Substitutions in a minibinder against a VapC family toxin

The target is a type II toxin-antitoxin system VapC family toxin from Gemmatimonadaceae: MPLLIAETTSARMDGYYREDPVVVTWWGTKIECVSALARLERDGDMATDQARLAFKRLDAASATWIEVPAQDDVRDQSIRLLRMHRLRAADATQIGAALVASGFSPRSLTFVTLDVRQGDAAEREGFSLLNNA

The starting binder, 76 residues long, is: SLFKDFEKEVLEGMEKAPEEDREEAAKEFYNIIKKYVKKSGNPDIEKDLLIHTLILLTAGGLPGLAEAVAKFKSNN

The predicted pose of the binder on its target:
């Protein structure tokens, strides 16, 4: 499940590199985070008081994210992507959400994924994948 | 701000995560945490930085790596 990092053109004014990255997420991403944190608690990797703090921190962090809602154009793009690329439904949905969030200008966003197939599809759709500089 | 610098470094590390070895990747994230604890001069923030790292890794679609980082911290 990829994370999008936006470095907007307005964020690069005057040539200074002082911009904070903006995290863009799919509507379902917070649910995935809760699932993972709850599992860490159940498995004993996180104590109950730590888990409570983590859920509070997730709420605070997610409030700063740009969240792409579950809306028709995300679904339409996801269906198109599934017919164009060899993707699982969830992976296509994340690329579809990214396309909508970019305003269909994917060069403005960096797509972060370790899934080779999803990354290949995202690159074919115009996203930058691995940009460190 | 110090926290924003930390967050940026974690996000950059997610882009560079070693393909081969979750344990090696987990070490790198833990090293970032320790670096910023030291820069802050306050050992009490380590737990907060760890939690934020786990949130970013999970939100970035890397829950297995988040688990590895959590286990690496608790490993004596």

The binder's helix 3 lies along a largely hydrophobic target surface that includes Cys33, Ala36, Ala54, Leu58 and Trp65, with Arg57 alongside. Helix 1 reaches the target's Asp20, Pro21 and Leu130, while helix 4 sits by its Leu40, Asp43 and Asp45. All structures and changes in binding are computed judgments of a predicted interface, not measurements. Substitutions are always in the binder, and each design is built on and compared with the incumbent, the best so far.

Design 1 is Lys47Ser + His52Glu + Ala59Phe, and the modelled interaction gets much weaker. No reliable pose emerges. The original lysine and histidine only graze the target, whereas the alanine rests against the target's Trp65. A phenyl ring may not fit where that methyl group sits, though the three changes cannot be separated.

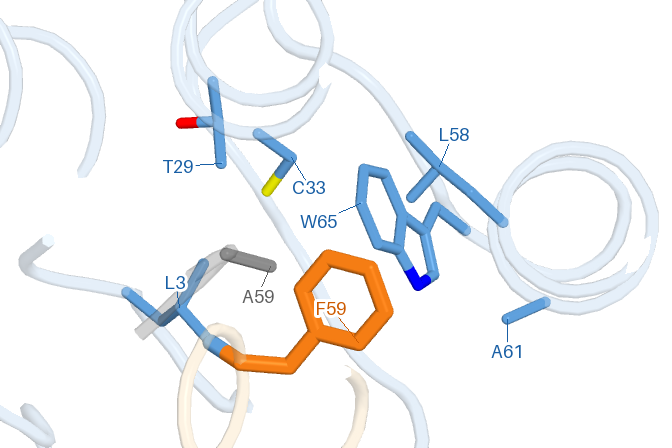
Ala59Phe near the target's Cys33, Leu58 and Trp65, with the old side chain gray, the new one orange and target residues blue. The close-ups each come from a single predicted structure, whose polar contacts are dashed; the discussion ignores those that don't recur across predictions.

Design 2, Glu15Phe + Ile55Val + Leu62Phe, weakens the modelled interaction. The replaced residues touch the target at Leu130, at Arg57, Leu58 and Trp65, and at Leu114, respectively. The variant's placement is uncertain, but valine plausibly fills less of the isoleucine's space, and two rigid rings may be hard to accommodate.

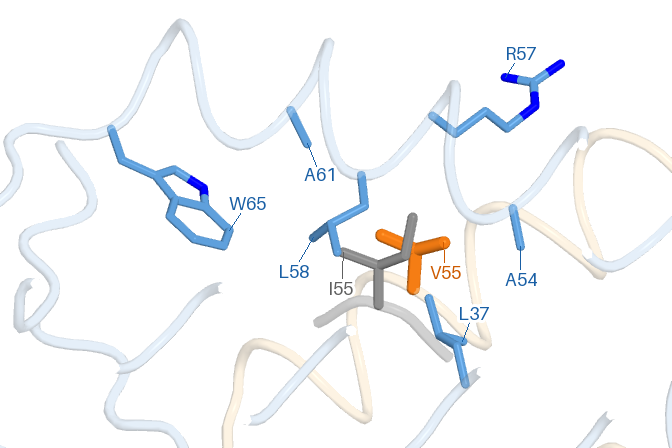
Ile55Val with the target's Arg57, Leu58 and Trp65.

With Asp48Leu + Ala59Val + Leu62His, design 3 has a far weaker modelled interaction and no dependable pose. Leucine cannot keep the aspartate's salt bridge to the target's Arg57. Valine adds bulk beside the target's Trp65, and histidine brings polarity to a hydrophobic contact with its Leu114. Any of these could be costly.

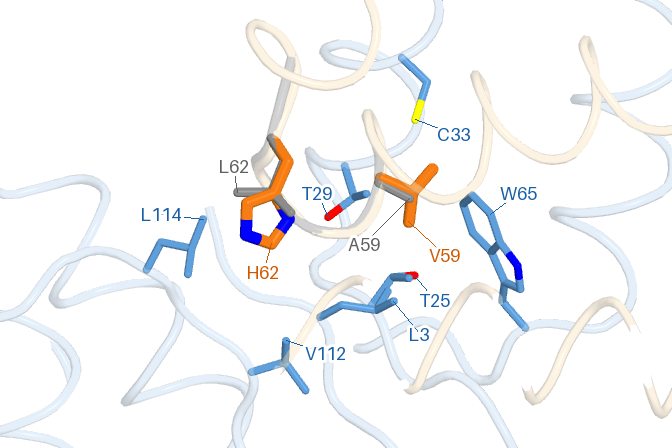
Ala59Val and Leu62His, overlaid on the earlier pose, with the target's Trp65, Val112 and Leu114.

Design 4 makes Ile51Val + Ile55Leu, and the modelled interaction weakens sharply. In the incumbent, these isoleucines sit a helical turn apart and together cover the target's Leu53, Ala54, Arg57, Leu58 and Trp65. Both replacements are hydrophobic, yet the variant cannot be placed with confidence, suggesting that side-chain length and branching matter here.

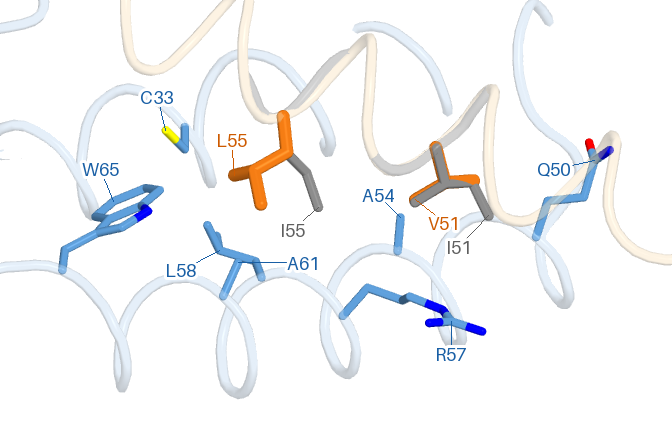
Ile51Val and Ile55Leu, overlaid on the earlier pose, with the target's Ala54, Arg57, Leu58 and Trp65.

For design 5, Asp48Trp + Ala59Ile, the modelled interaction is much weaker. The charge that pairs with the target's Arg57 is removed, and the small residue against its Trp65 is enlarged. With the pose unresolved, lost charge pairing and crowding are both possible causes.

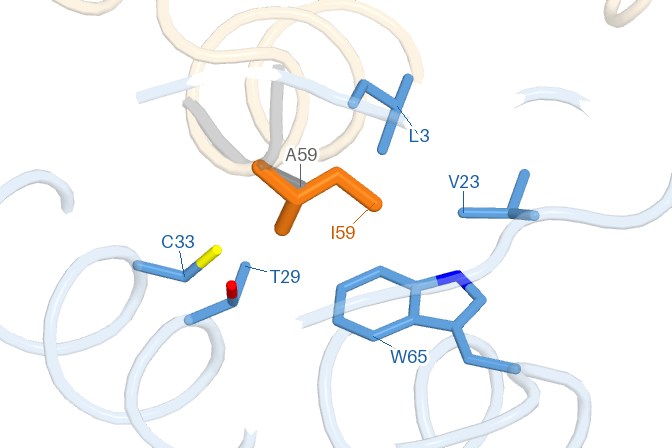
Ala59Ile, overlaid on the earlier pose, with the target's Leu3, Val23, Cys33 and Trp65.

Lys4Asn + Leu11Ile + Pro63Ile gives design 6 a far weaker modelled interaction, without a trustworthy pose. The original lysine and leucine lie against the target's Asp20 and Pro21, while the proline only brushes its Ala36 and Arg39. Helix 1 may lose its fit, or losing proline may alter the start of helix 4.

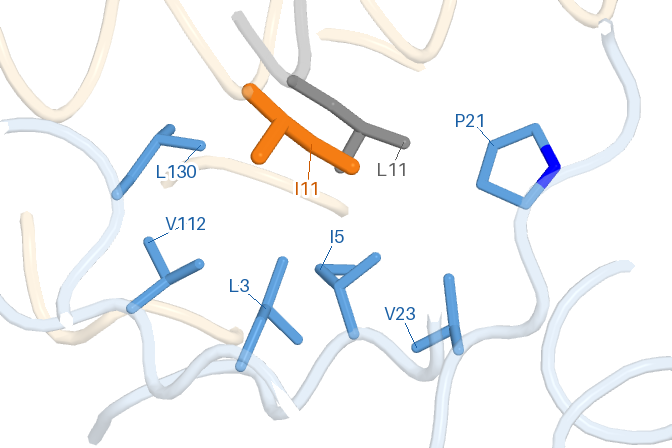
Leu11Ile with the target's Ile5, Pro21, Val23 and Leu130.

Design 7, Ile55Glu + Thr58Phe + Gly60Phe, leaves the modelled interaction about the same. The binder, however, adopts a different pose. Its residue 55 leaves the target's Arg57, Leu58 and Trp65 for Met1. The ring at 58 reaches the target's Val23, Cys33 and Trp65, among others, and the ring at 60 meets its Leu37, Leu40, Met46 and Ala54. New aromatic packing may offset the lost isoleucine contacts, but the starting binder remains the incumbent.

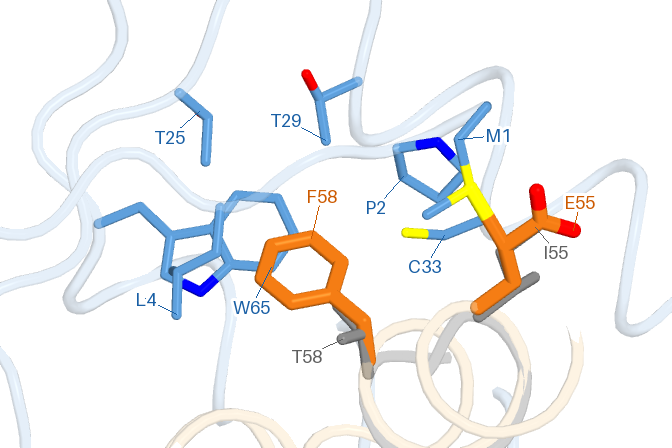
Thr58Phe and Ile55Glu, with the old binder overlaid on the new pose, near the target's Met1, Cys33 and Trp65.

Design 8, Lys8Arg + Gly60Ala + Ser74Lys, strengthens the modelled interaction and becomes the incumbent. Arginine keeps the lysine's contact with the target's Pro21 and adds a salt bridge to its Asp20. Alanine settles against the target's Leu3, which glycine hardly reached. The new lysine hydrogen-bonds to the backbone of the target's Gly44, and the binder's Ala70 now touches the target's Leu40. Any of these additions could contribute.

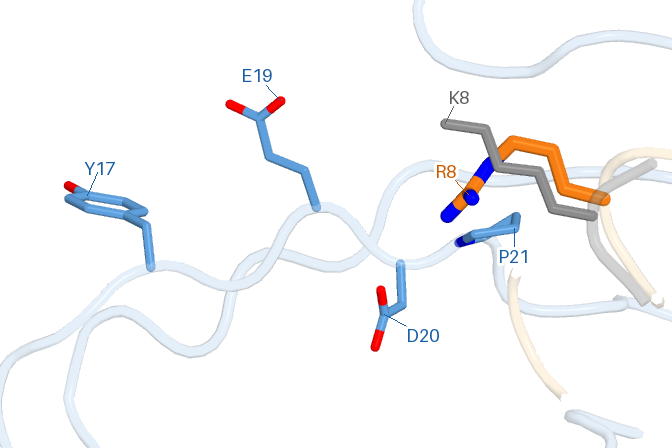
Lys8Arg with the target's Glu19, Asp20 and Pro21.

In design 9, Arg8Phe + Thr58Leu + Ala59Val, the modelled interaction gets weaker. Phenylalanine gives up the target's Asp20 and Pro21 and only skims its Glu19. Leucine shifts from the threonine's partners, Cys33 and Ala36, to Ala36 and Leu37. Valine still touches the target's Trp65, but the binder's Ile55 no longer does, and its Ala70 leaves the target's Leu40. The missing salt bridge and a nudge to helix 3 are plausible explanations.

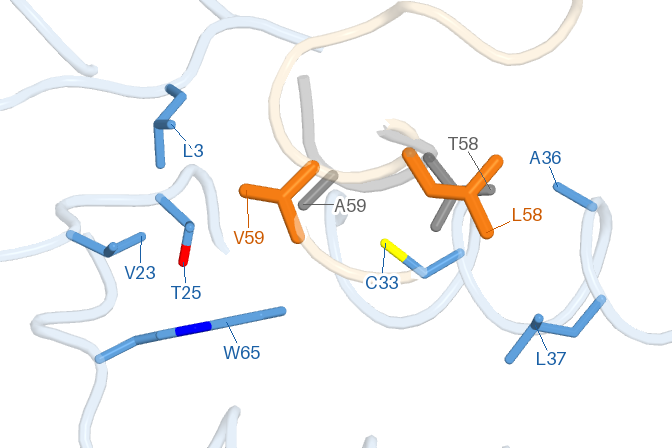
Ala59Val and Thr58Leu with the target's Cys33, Ala36, Leu37 and Trp65.

Design 10 introduces Ile55Trp + Ala59Trp, and the modelled interaction becomes much weaker. Both original residues touch the target's Trp65. No convincing pose is found, probably because two indole rings exceed the room there.

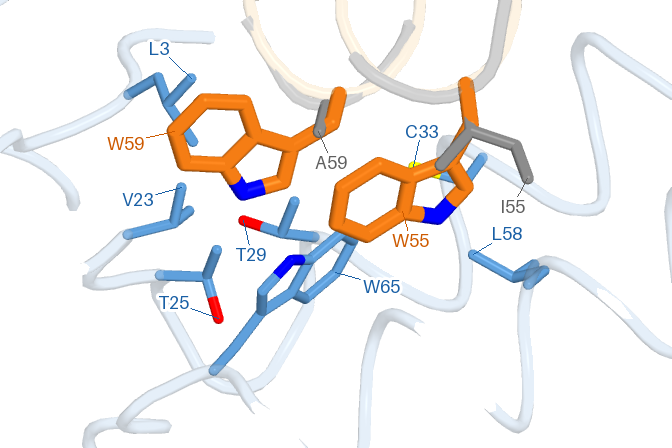
Ala59Trp and Ile55Trp, overlaid on the earlier pose, with the target's Cys33, Leu58 and Trp65.

Leu62Met + Gly64Asp makes the modelled interaction stronger, so design 11 is the new incumbent. Methionine preserves the contact with the target's Leu114, and its flexible chain may adapt better than the rings tried earlier. Aspartate forms a salt bridge with the target's Arg39, where glycine had no steady partner. That bridge is the visible gain, although neither change is tested alone.

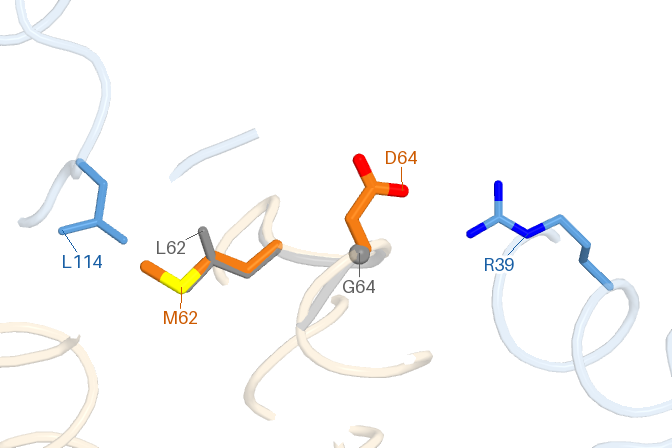
Leu62Met and Gly64Asp with the target's Arg39 and Leu114.

Design 12 is Glu15Arg + Leu50Met + His52Asp; the modelled interaction strengthens, and all three are kept. Aspartate replaces a histidine that scarcely reached the target's Ala61 and forms a salt bridge with its Arg57, the partner of the binder's Asp48. Arginine lies on the target's Leu130 as glutamate did, and residue 50 stays clear of the target. The extra charge pair is the likeliest contributor. Design 1 also had an acid at 52, but a longer one, accompanied by Ala59Phe.

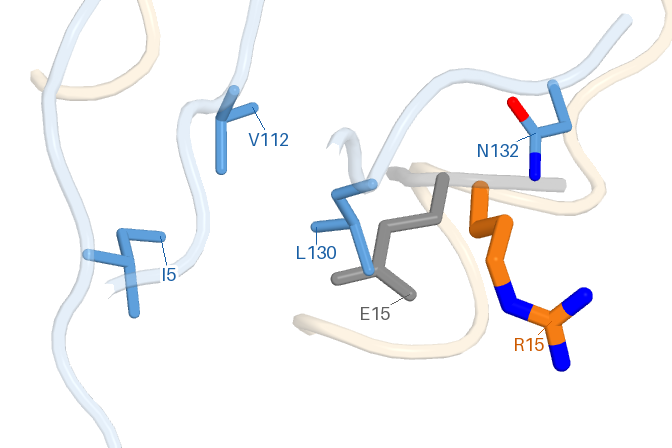
Glu15Arg with the target's Ile5, Val112 and Leu130.

Under Phe3Ala + Thr58Leu + Glu67Lys, the modelled interaction gets stronger, and design 13 takes over as incumbent. The glutamate paired with the target's Arg39 but sat near its acidic Asp43 and Asp45. Lysine trades that pairing for a bridge to Asp45 and keeps contact with the target's Leu40, probably relieving repulsion. Leucine again meets the target's Ala36 and Leu37, so design 9's loss may have come from its other substitutions. Residue 3 has no steady target contact in either form.

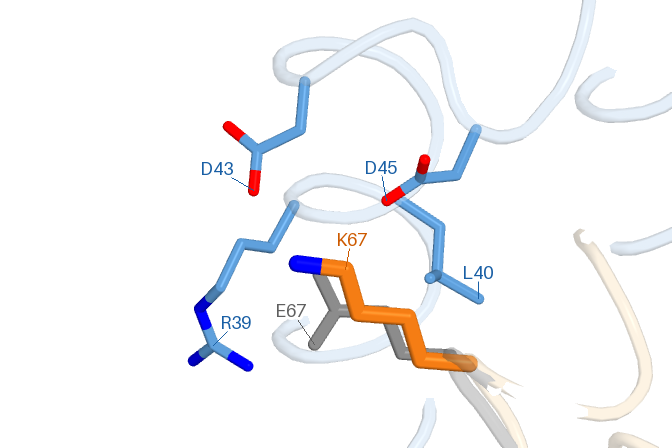
Glu67Lys with the target's Arg39, Leu40, Asp43 and Asp45.

Design 14, Asp48Trp + Ile51Leu + Asp52Asn, greatly weakens the modelled interaction. Tryptophan still lies against the target's Arg57 and asparagine hydrogen-bonds to it, but both salt bridges are gone. Leucine keeps the isoleucine's partners, while the binder's Arg8 loses its bridge to the target's Asp20. Neutral contacts appear to be poor replacements for charge around Arg57.

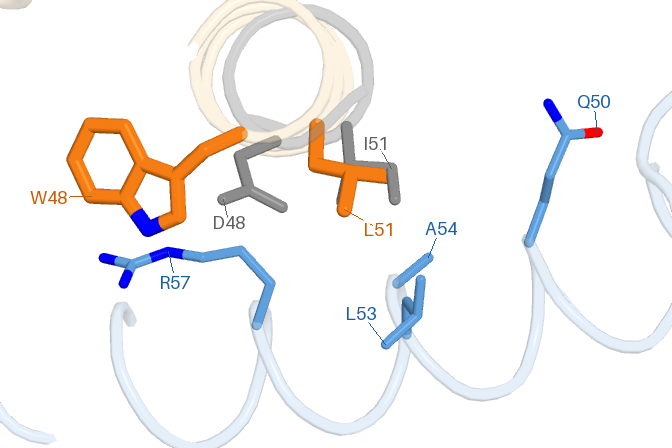
Ile51Leu and Asp48Trp with the target's Leu53, Ala54 and Arg57.

The substitutions in design 15 are Glu28Asn + Tyr36Asn + Pro63Thr, and the modelled interaction is essentially unchanged. None of these positions steadily touches the target before or after. The binder's Arg8 slips off the target's Pro21 without evident cost, and design 13 stays the incumbent.

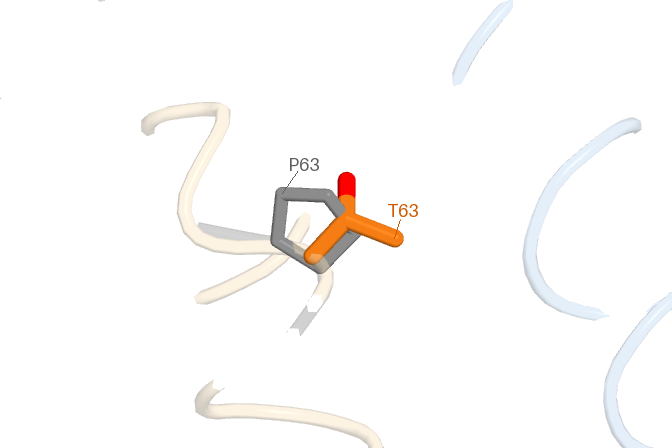
Pro63Thr, with no target residue close enough to be drawn.

Design 16 carries Asp52Thr + Lys71Glu, and its modelled interaction is much weaker. Threonine loses the bridge to the target's Arg57, and glutamate puts a negative charge beside its Asp45, where lysine had rested. The binder's Arg8 and Ile55 also lose the target's Pro21 and Trp65, respectively. New contacts from the binder's Lys47 to the target's Gln50, and from Lys67 to Asp43, apparently cannot make up for these losses.

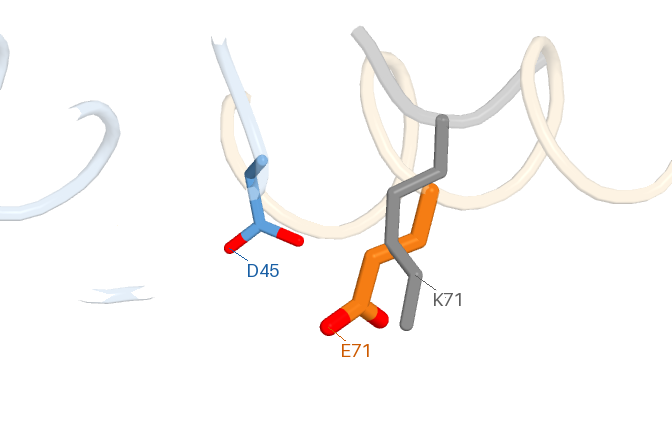
Lys71Glu with the target's Asp45.

With Leu54Trp + Ile55Tyr + Lys71Arg in design 17, the modelled interaction weakens greatly and no pose is well supported. The original leucine just grazes the target's Met46, and the isoleucine fits against its Arg57, Leu58 and Trp65. Arginine retains the positive charge near the target's Asp45, so the two bulky rings are the likelier cause.

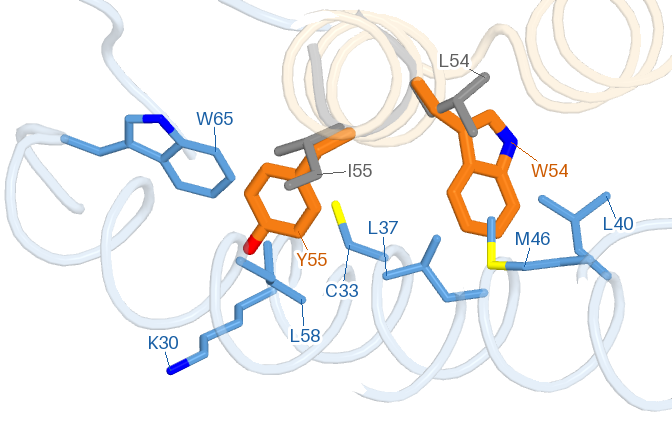
Ile55Tyr and Leu54Trp, overlaid on the earlier pose, with the target's Leu37, Met46, Leu58 and Trp65.

The best overall is design 13, which accumulates the substitutions of designs 8, 11, 12 and 13. Its modelled interaction is far stronger than the starting binder's, and its interface is predicted with confidence. Its sequence is: SLAKDFEREVLEGMRKAPEEDREEAAKEFYNIIKKYVKKSGNPDIEKDLMIDTLILLLAAGMPDLAKAVAKFKKNN

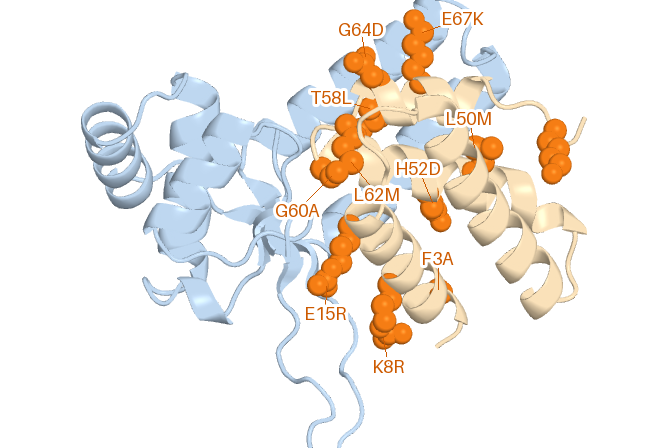
The final complex, with the target pale blue, the binder pale orange and side chains that differ from the start as orange spheres.

The predictions favor a closely fitted hydrophobic face on helix 3, though every lesson comes from grouped substitutions. That face has isoleucines at binder positions 51 and 55 over the target's Leu53, Ala54, Arg57, Leu58 and Trp65, leucine at 58 against its Ala36 and Leu37, and alanine at 59 against Trp65. Nearby, binder Met62 covers the target's Leu114, binder Leu11 its Ile5 and Pro21, and binder Arg15 its Leu130.

Around this core, they favor complementary charges: aspartates at binder 48 and 52 for the target's Arg57, arginine at 8 for its Asp20, and lysines at 67 and 71 by its Asp45. The binder's Ala60, Asp64 and Lys74 are retained, but their earlier contacts are not evident in the final interface, so their roles are less certain.

The predictions argue against enlarging binder position 59, reshaping the isoleucines at 51 and 55, placing rings at 8 or 62, neutralizing the acids facing the target's Arg57, and bringing an acid close to its Asp45.